User: The target is a protein tyrosine phosphatase from Sarcocystidae, possibly one domain of it, and the starting design is a 67-residue minibinder.

Target sequence: MNEILPFLFLGGLKDAENPAALEAAGVRAVVTCCTYQECPKYTEKEGLDYFRVDVEDTSREPLHLYFQEAGQFIDRYVSRQQTVLVHCKAGVSRSASVVLSYLIGCKKFALQEAFFHVLTKRPCICPNIGFMEQLCAYEREVRDSCSVCMFKYTDWYTADSSYRPAIPDLEP

Starting binder: MTVAERAHALMDRFNDIPDSEFQREARELLDELSAADDTPVNRNAKDLLRPTLMAAEQNIEQARRAR

What is the site like?

Model: It is mostly loops and helices, including the target's L13 and K14, A90 and V92, P123 to C126, and Y157 to S161. The binder faces it with its third helix and the region around the end of its first. All structures and binding outcomes here are predictions from a modeled interface, with nothing measured. Each step is compared with the baseline, the best design so far.

User: How would N to D at position 15 of the binder change the interaction?

Model: It is predicted to weaken it. N15, in the first helix, rests against the target's L13. Aspartate keeps that contact and adds the target's K89, but forms no salt bridge. A charge beside leucine may be costly to shield from water.

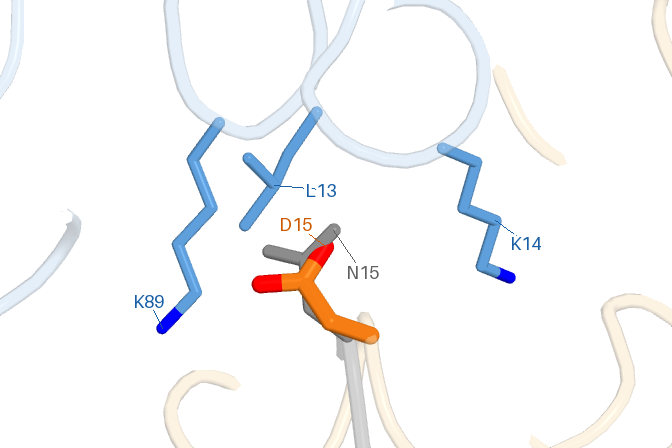
N to D at position 15 near the target's L13, K14 and K89, with the old side chain gray, the new one orange and target residues blue. Each close-up shows one of several predicted models, with close polar atoms joined by dashes; the text follows the consensus of the predictions, so the two can differ.

User: What is the effect of P to G at position 51 on recognition?

Model: Predicted recognition suffers badly. P51, in the third helix, lies against the target's V92 and C126. With glycine, no reliable bound arrangement emerges. Removing the ring probably costs both nonpolar contact and backbone rigidity.

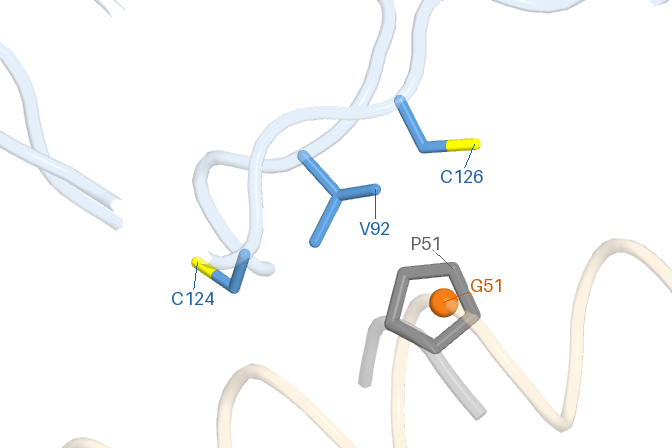
P to G at position 51, with the target's V92, C124 and C126.

User: Claim: the variant with P to E at position 51 and the baseline bind about equally. True or false?

Model: False; the variant is predicted to bind far worse. Proline's fit against the target's V92 and C126 gives way to an uncertain placement of the binder. That largely nonpolar patch plausibly offers little to a carboxylate.

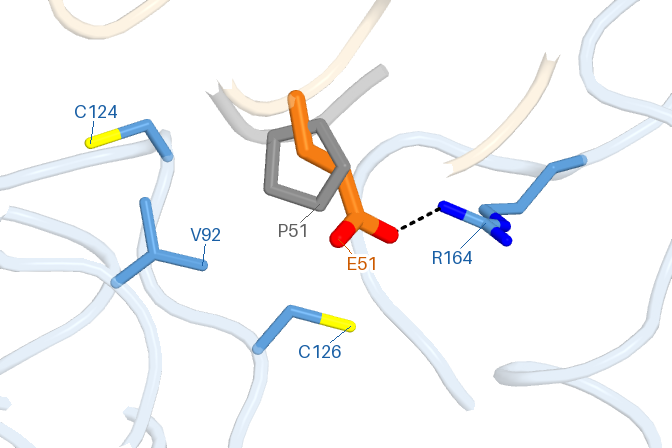
P to E at position 51, beside the target's V92, C124, C126 and R164.

User: Does D to Y at position 47 do anything to binding?

Model: Yes, it greatly strengthens predicted binding. D47, in the third helix, contacts the target's Y157, while tyrosine reaches both Y157 and T158. Elsewhere, the binder's N15 gains contact with the target's K14, including a hydrogen bond to its backbone. An uncharged ring may suit this surface better than an acid. Y47 joins the baseline.

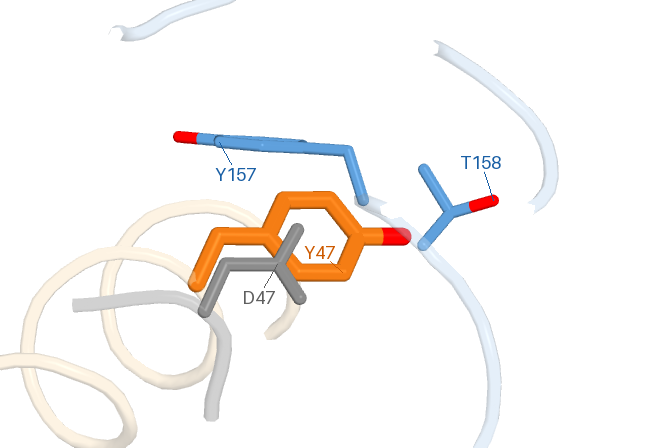
D to Y at position 47, with the target's Y157 and T158.

User: How would P to F at position 51 change the interaction?

Model: It would be expected to weaken it sharply, and the model cannot place the binder with confidence. Phenylalanine is nonpolar, but probably too bulky for proline's space against the target's V92 and C126.

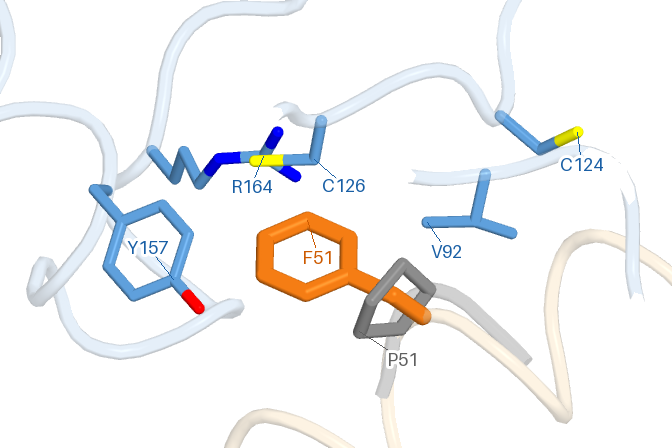
P to F at position 51, among the target's V92, C124, C126, Y157 and R164.

User: How does P to Q at position 51 affect recognition?

Model: Modeled recognition suffers greatly. Glutamine keeps proline's contacts with the target's V92 and C126, and adds hydrogen bonds to the C126 backbone and to Y157. Meanwhile the binder's A55 shifts from the target's C124 to A90. The added bonds don't explain the loss, though the shift suggests that the helix sits differently.

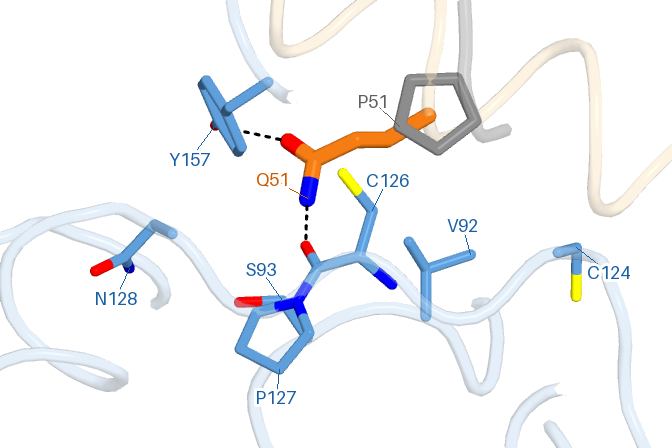
P to Q at position 51, with target residues including V92, C124, C126 and Y157.

User: True or false: N to Y at position 15 leaves binding about equal to the baseline?

Model: False; predicted binding is much worse. Here the binder's N15 touches the target's L13 and K14 and hydrogen bonds to the K14 backbone. Tyrosine touches L13 and K89 and loses that bond. Taken with the aspartate result, this suggests a preference for a small, neutral amide.

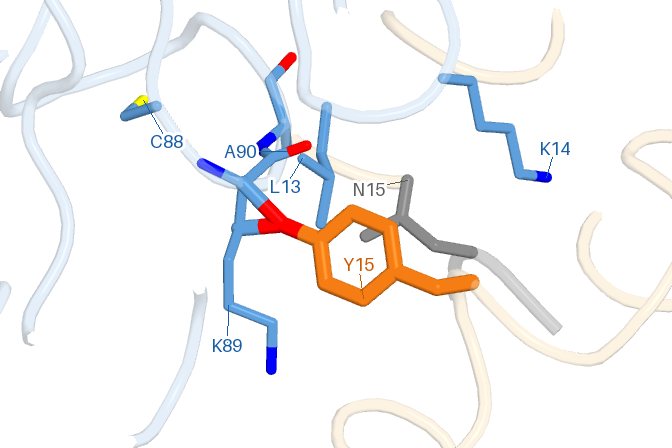
N to Y at position 15, near the target's L13, K14, K89 and A90.

User: Does P to W at position 51 affect binding at all?

Model: Yes, it severely weakens it in the prediction. No dependable complex is found once tryptophan replaces the proline against the target's V92 and C126. As with phenylalanine, crowding is the likely cause.

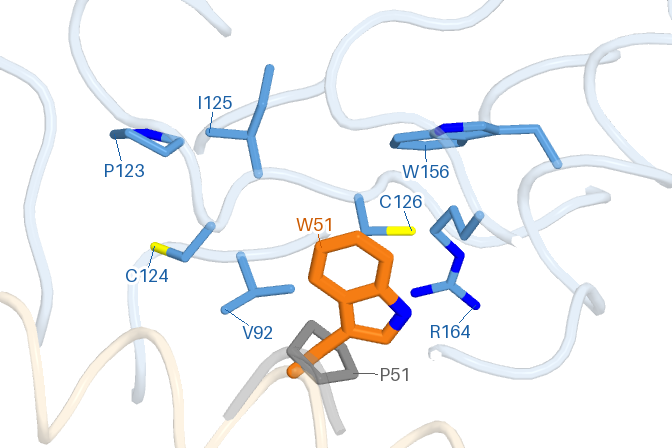
P to W at position 51, with target residues including V92, C124, C126 and W156.

User: What would P to A at position 51 do to the interaction?

Model: It is predicted to weaken it. Alanine still reaches the target's V92 but loses C126. The penalty is milder than for the other replacements, which suggests that small and nonpolar is the closest imitation of proline here.

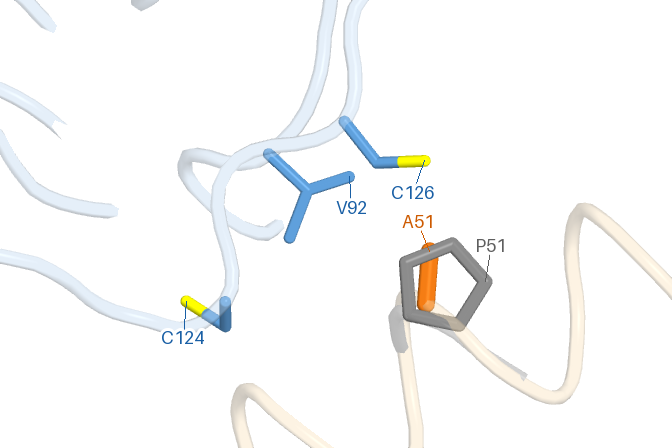
P to A at position 51, beside the target's V92, C124 and C126.

User: What happens to recognition with T to I at position 52?

Model: Predicted recognition improves. T52, in the third helix, only grazes the target's A90 and V92, whereas isoleucine settles against A90. Trading a hydroxyl for more hydrocarbon probably suits that nonpolar spot. The binder's N15 loses its contact and hydrogen bond with the target's K14, yet the balance is favorable, and I52 is carried forward.

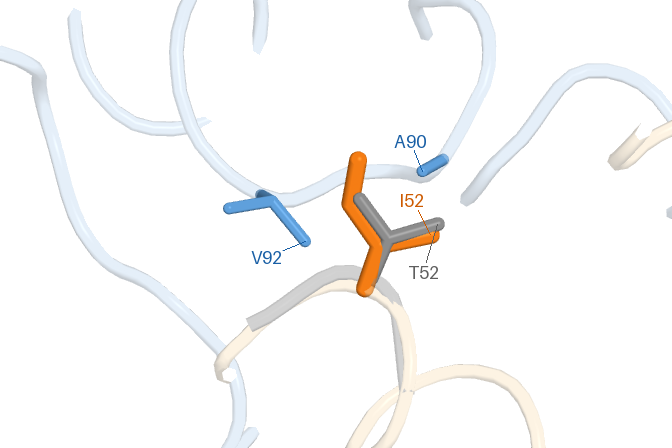
T to I at position 52, with the target's A90 and V92.

User: Claim: M to A at position 54 makes little difference to binding. True or false?

Model: False; the variant is expected to bind worse. M54, in the third helix, covers the target's P123 and C124, while alanine reaches only C124. Methionine's length seems to matter for covering this loop.

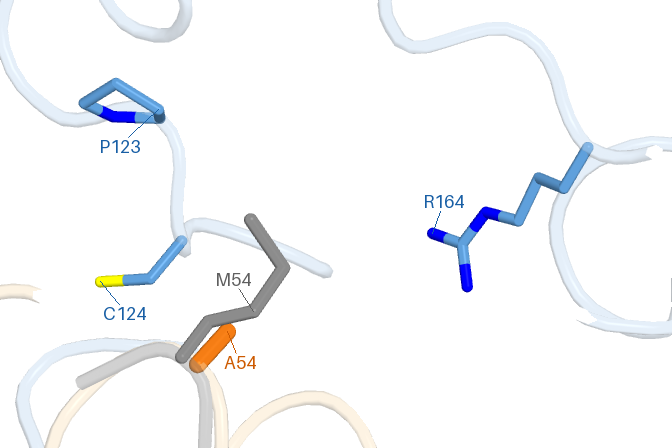
M to A at position 54, near the target's P123, C124 and R164.

User: Does Q to I at position 58 do anything to binding?

Model: Yes, it strengthens modeled binding. Q58, farther along the third helix, hydrogen bonds to the target's N2. Isoleucine gives that up and leans on the target's C124, alongside the binder's M54 and A55. Extending this nonpolar cluster appears to be worth more than the bond. The baseline now includes I58.

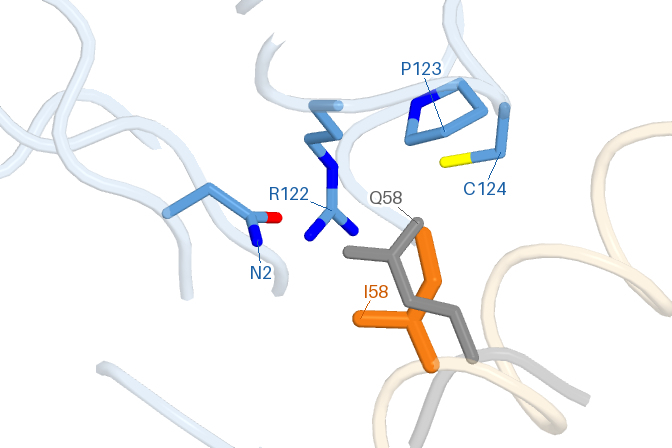
Q to I at position 58, with the target's N2, R122, P123 and C124.

User: How would R to K at position 50 change the interaction?

Model: It likely wouldn't change it, according to the prediction. In this baseline, R50 in the third helix just brushes the target's S161, and lysine just brushes the target's R164. The binder's Y47 also loses a hydrogen bond it now makes to the target's T158 backbone, at no evident cost. Both side chains seem peripheral, and R50 stays.

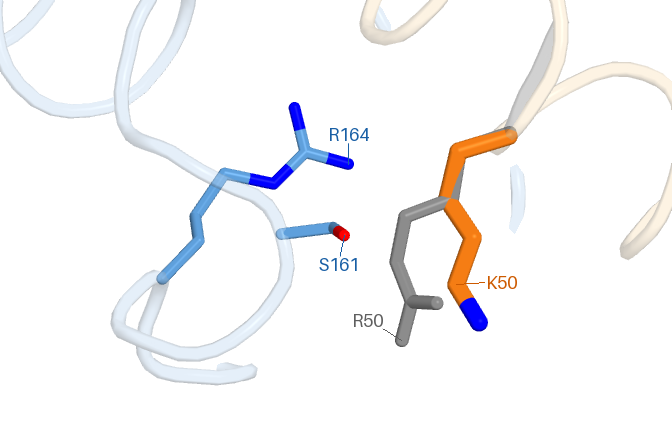
R to K at position 50, with the target's S161 and R164.

User: What does Y to H at position 47 mean for recognition?

Model: Predicted recognition looks essentially the same. Tyrosine lies against the target's Y157 and T158 and bonds to the T158 backbone, while histidine only skims Y157, T158 and A159. The thinner contacts don't explain the tie. Perhaps the earlier gain owed more to replacing the acid than to tyrosine's particular contacts. Y47 is retained.

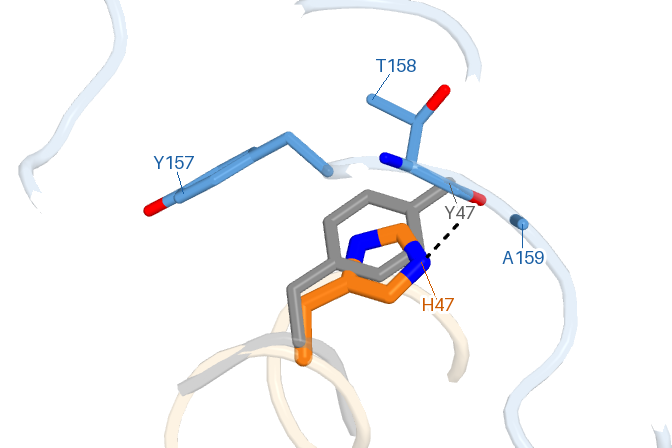
Y to H at position 47, beside the target's Y157, T158 and A159.

User: True or false: with K to L at position 46, the variant and the baseline bind about equally?

Model: True, they are predicted to bind about equally. K46, in the third helix, forms a salt bridge with the target's D160, whereas leucine makes only glancing contact with the target's S161. The bridge may add little because water competes for both charges. The baseline keeps K46.

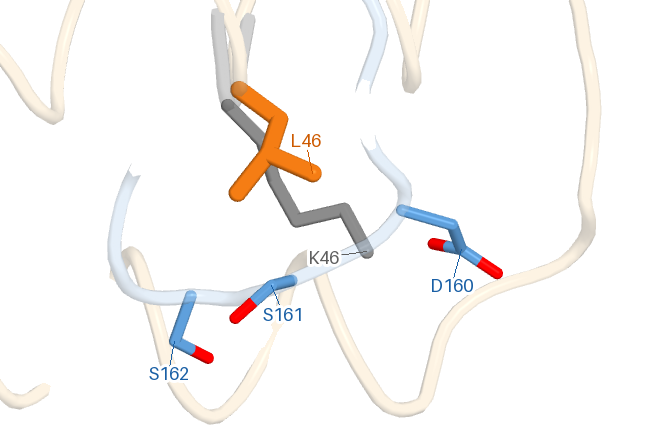
K to L at position 46, with the target's D160, S161 and S162.

User: Does Q to K at position 62 change binding at all?

Model: Yes, it weakens predicted binding. Near the end of the third helix, both glutamine and lysine hydrogen bond to the backbone of the target's M1, so the contacts don't account for the difference. Positive charge might be unwelcome near the start of the target chain.

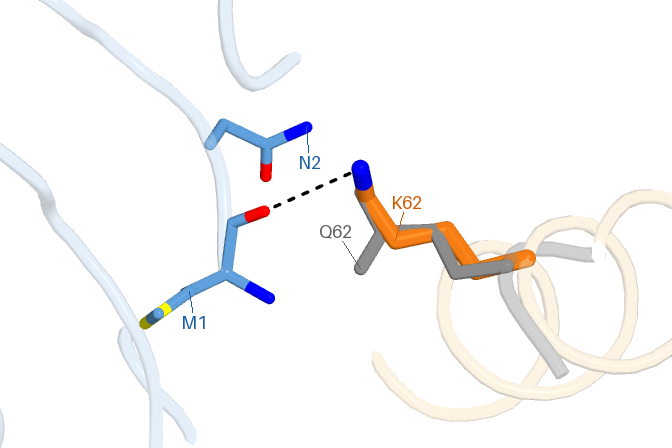
Q to K at position 62, near the target's M1 and N2.

User: How would A to F at position 55 change the interaction?

Model: It is expected to weaken it drastically. A55, in the third helix, sits against the target's C124, and with phenylalanine the binder has no trustworthy placement. The ring probably needs more room than this close approach allows.

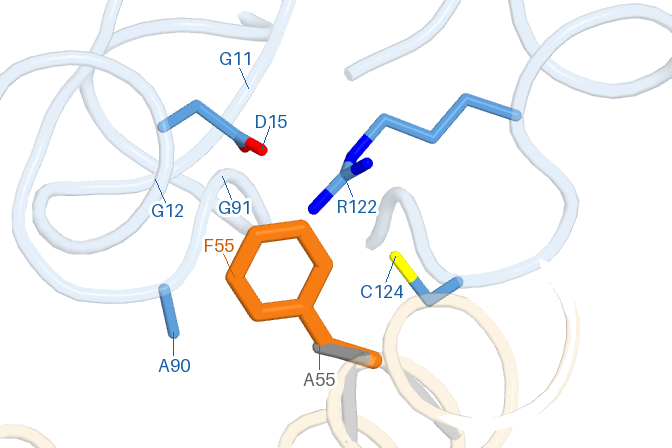
A to F at position 55, with the variant laid onto the earlier design's pose near target residues including D15, A90, R122 and C124.

User: Which design is best overall?

Model: The one with three substitutions: D to Y at position 47, T to I at position 52 and Q to I at position 58. It is predicted to bind far better than the start, with a confidently modeled interface.

Final binder: MTVAERAHALMDRFNDIPDSEFQREARELLDELSAADDTPVNRNAKYLLRPILMAAEINIEQARRAR

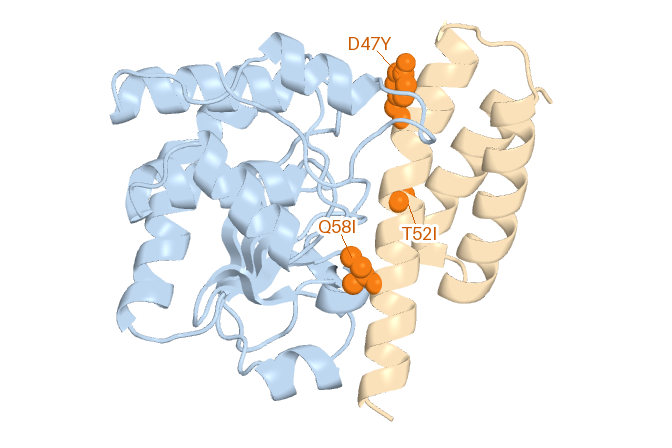
The whole final complex, with the target pale blue, the binder pale orange and side chains that differ from the start as orange spheres.

User: What does this target want from a binder?

Model: The predictions favor a closely fitted, nonpolar face on the binder's third helix. That means proline at 51 against the target's V92 and C126, small alanine at 55 against C124, and long methionine at 54 across P123 and C124. Isoleucines at 52 and 58 extend this face to the target's A90 and C124.

Around that core, they favor tyrosine at 47 over aspartate, with histidine comparable to tyrosine, and neutral amides at 15 and 62. Positions 46 and 50 tolerate the substitutions tried. The binder's F14, I17 and D19 all engage the target's K14, but their importance is untested.

The changes to avoid are replacing P51, adding bulk at 55, trimming 54, putting aspartate or tyrosine at 15, and putting lysine at 62. In these models, a snug nonpolar fit appears to count for more than extra hydrogen bonds.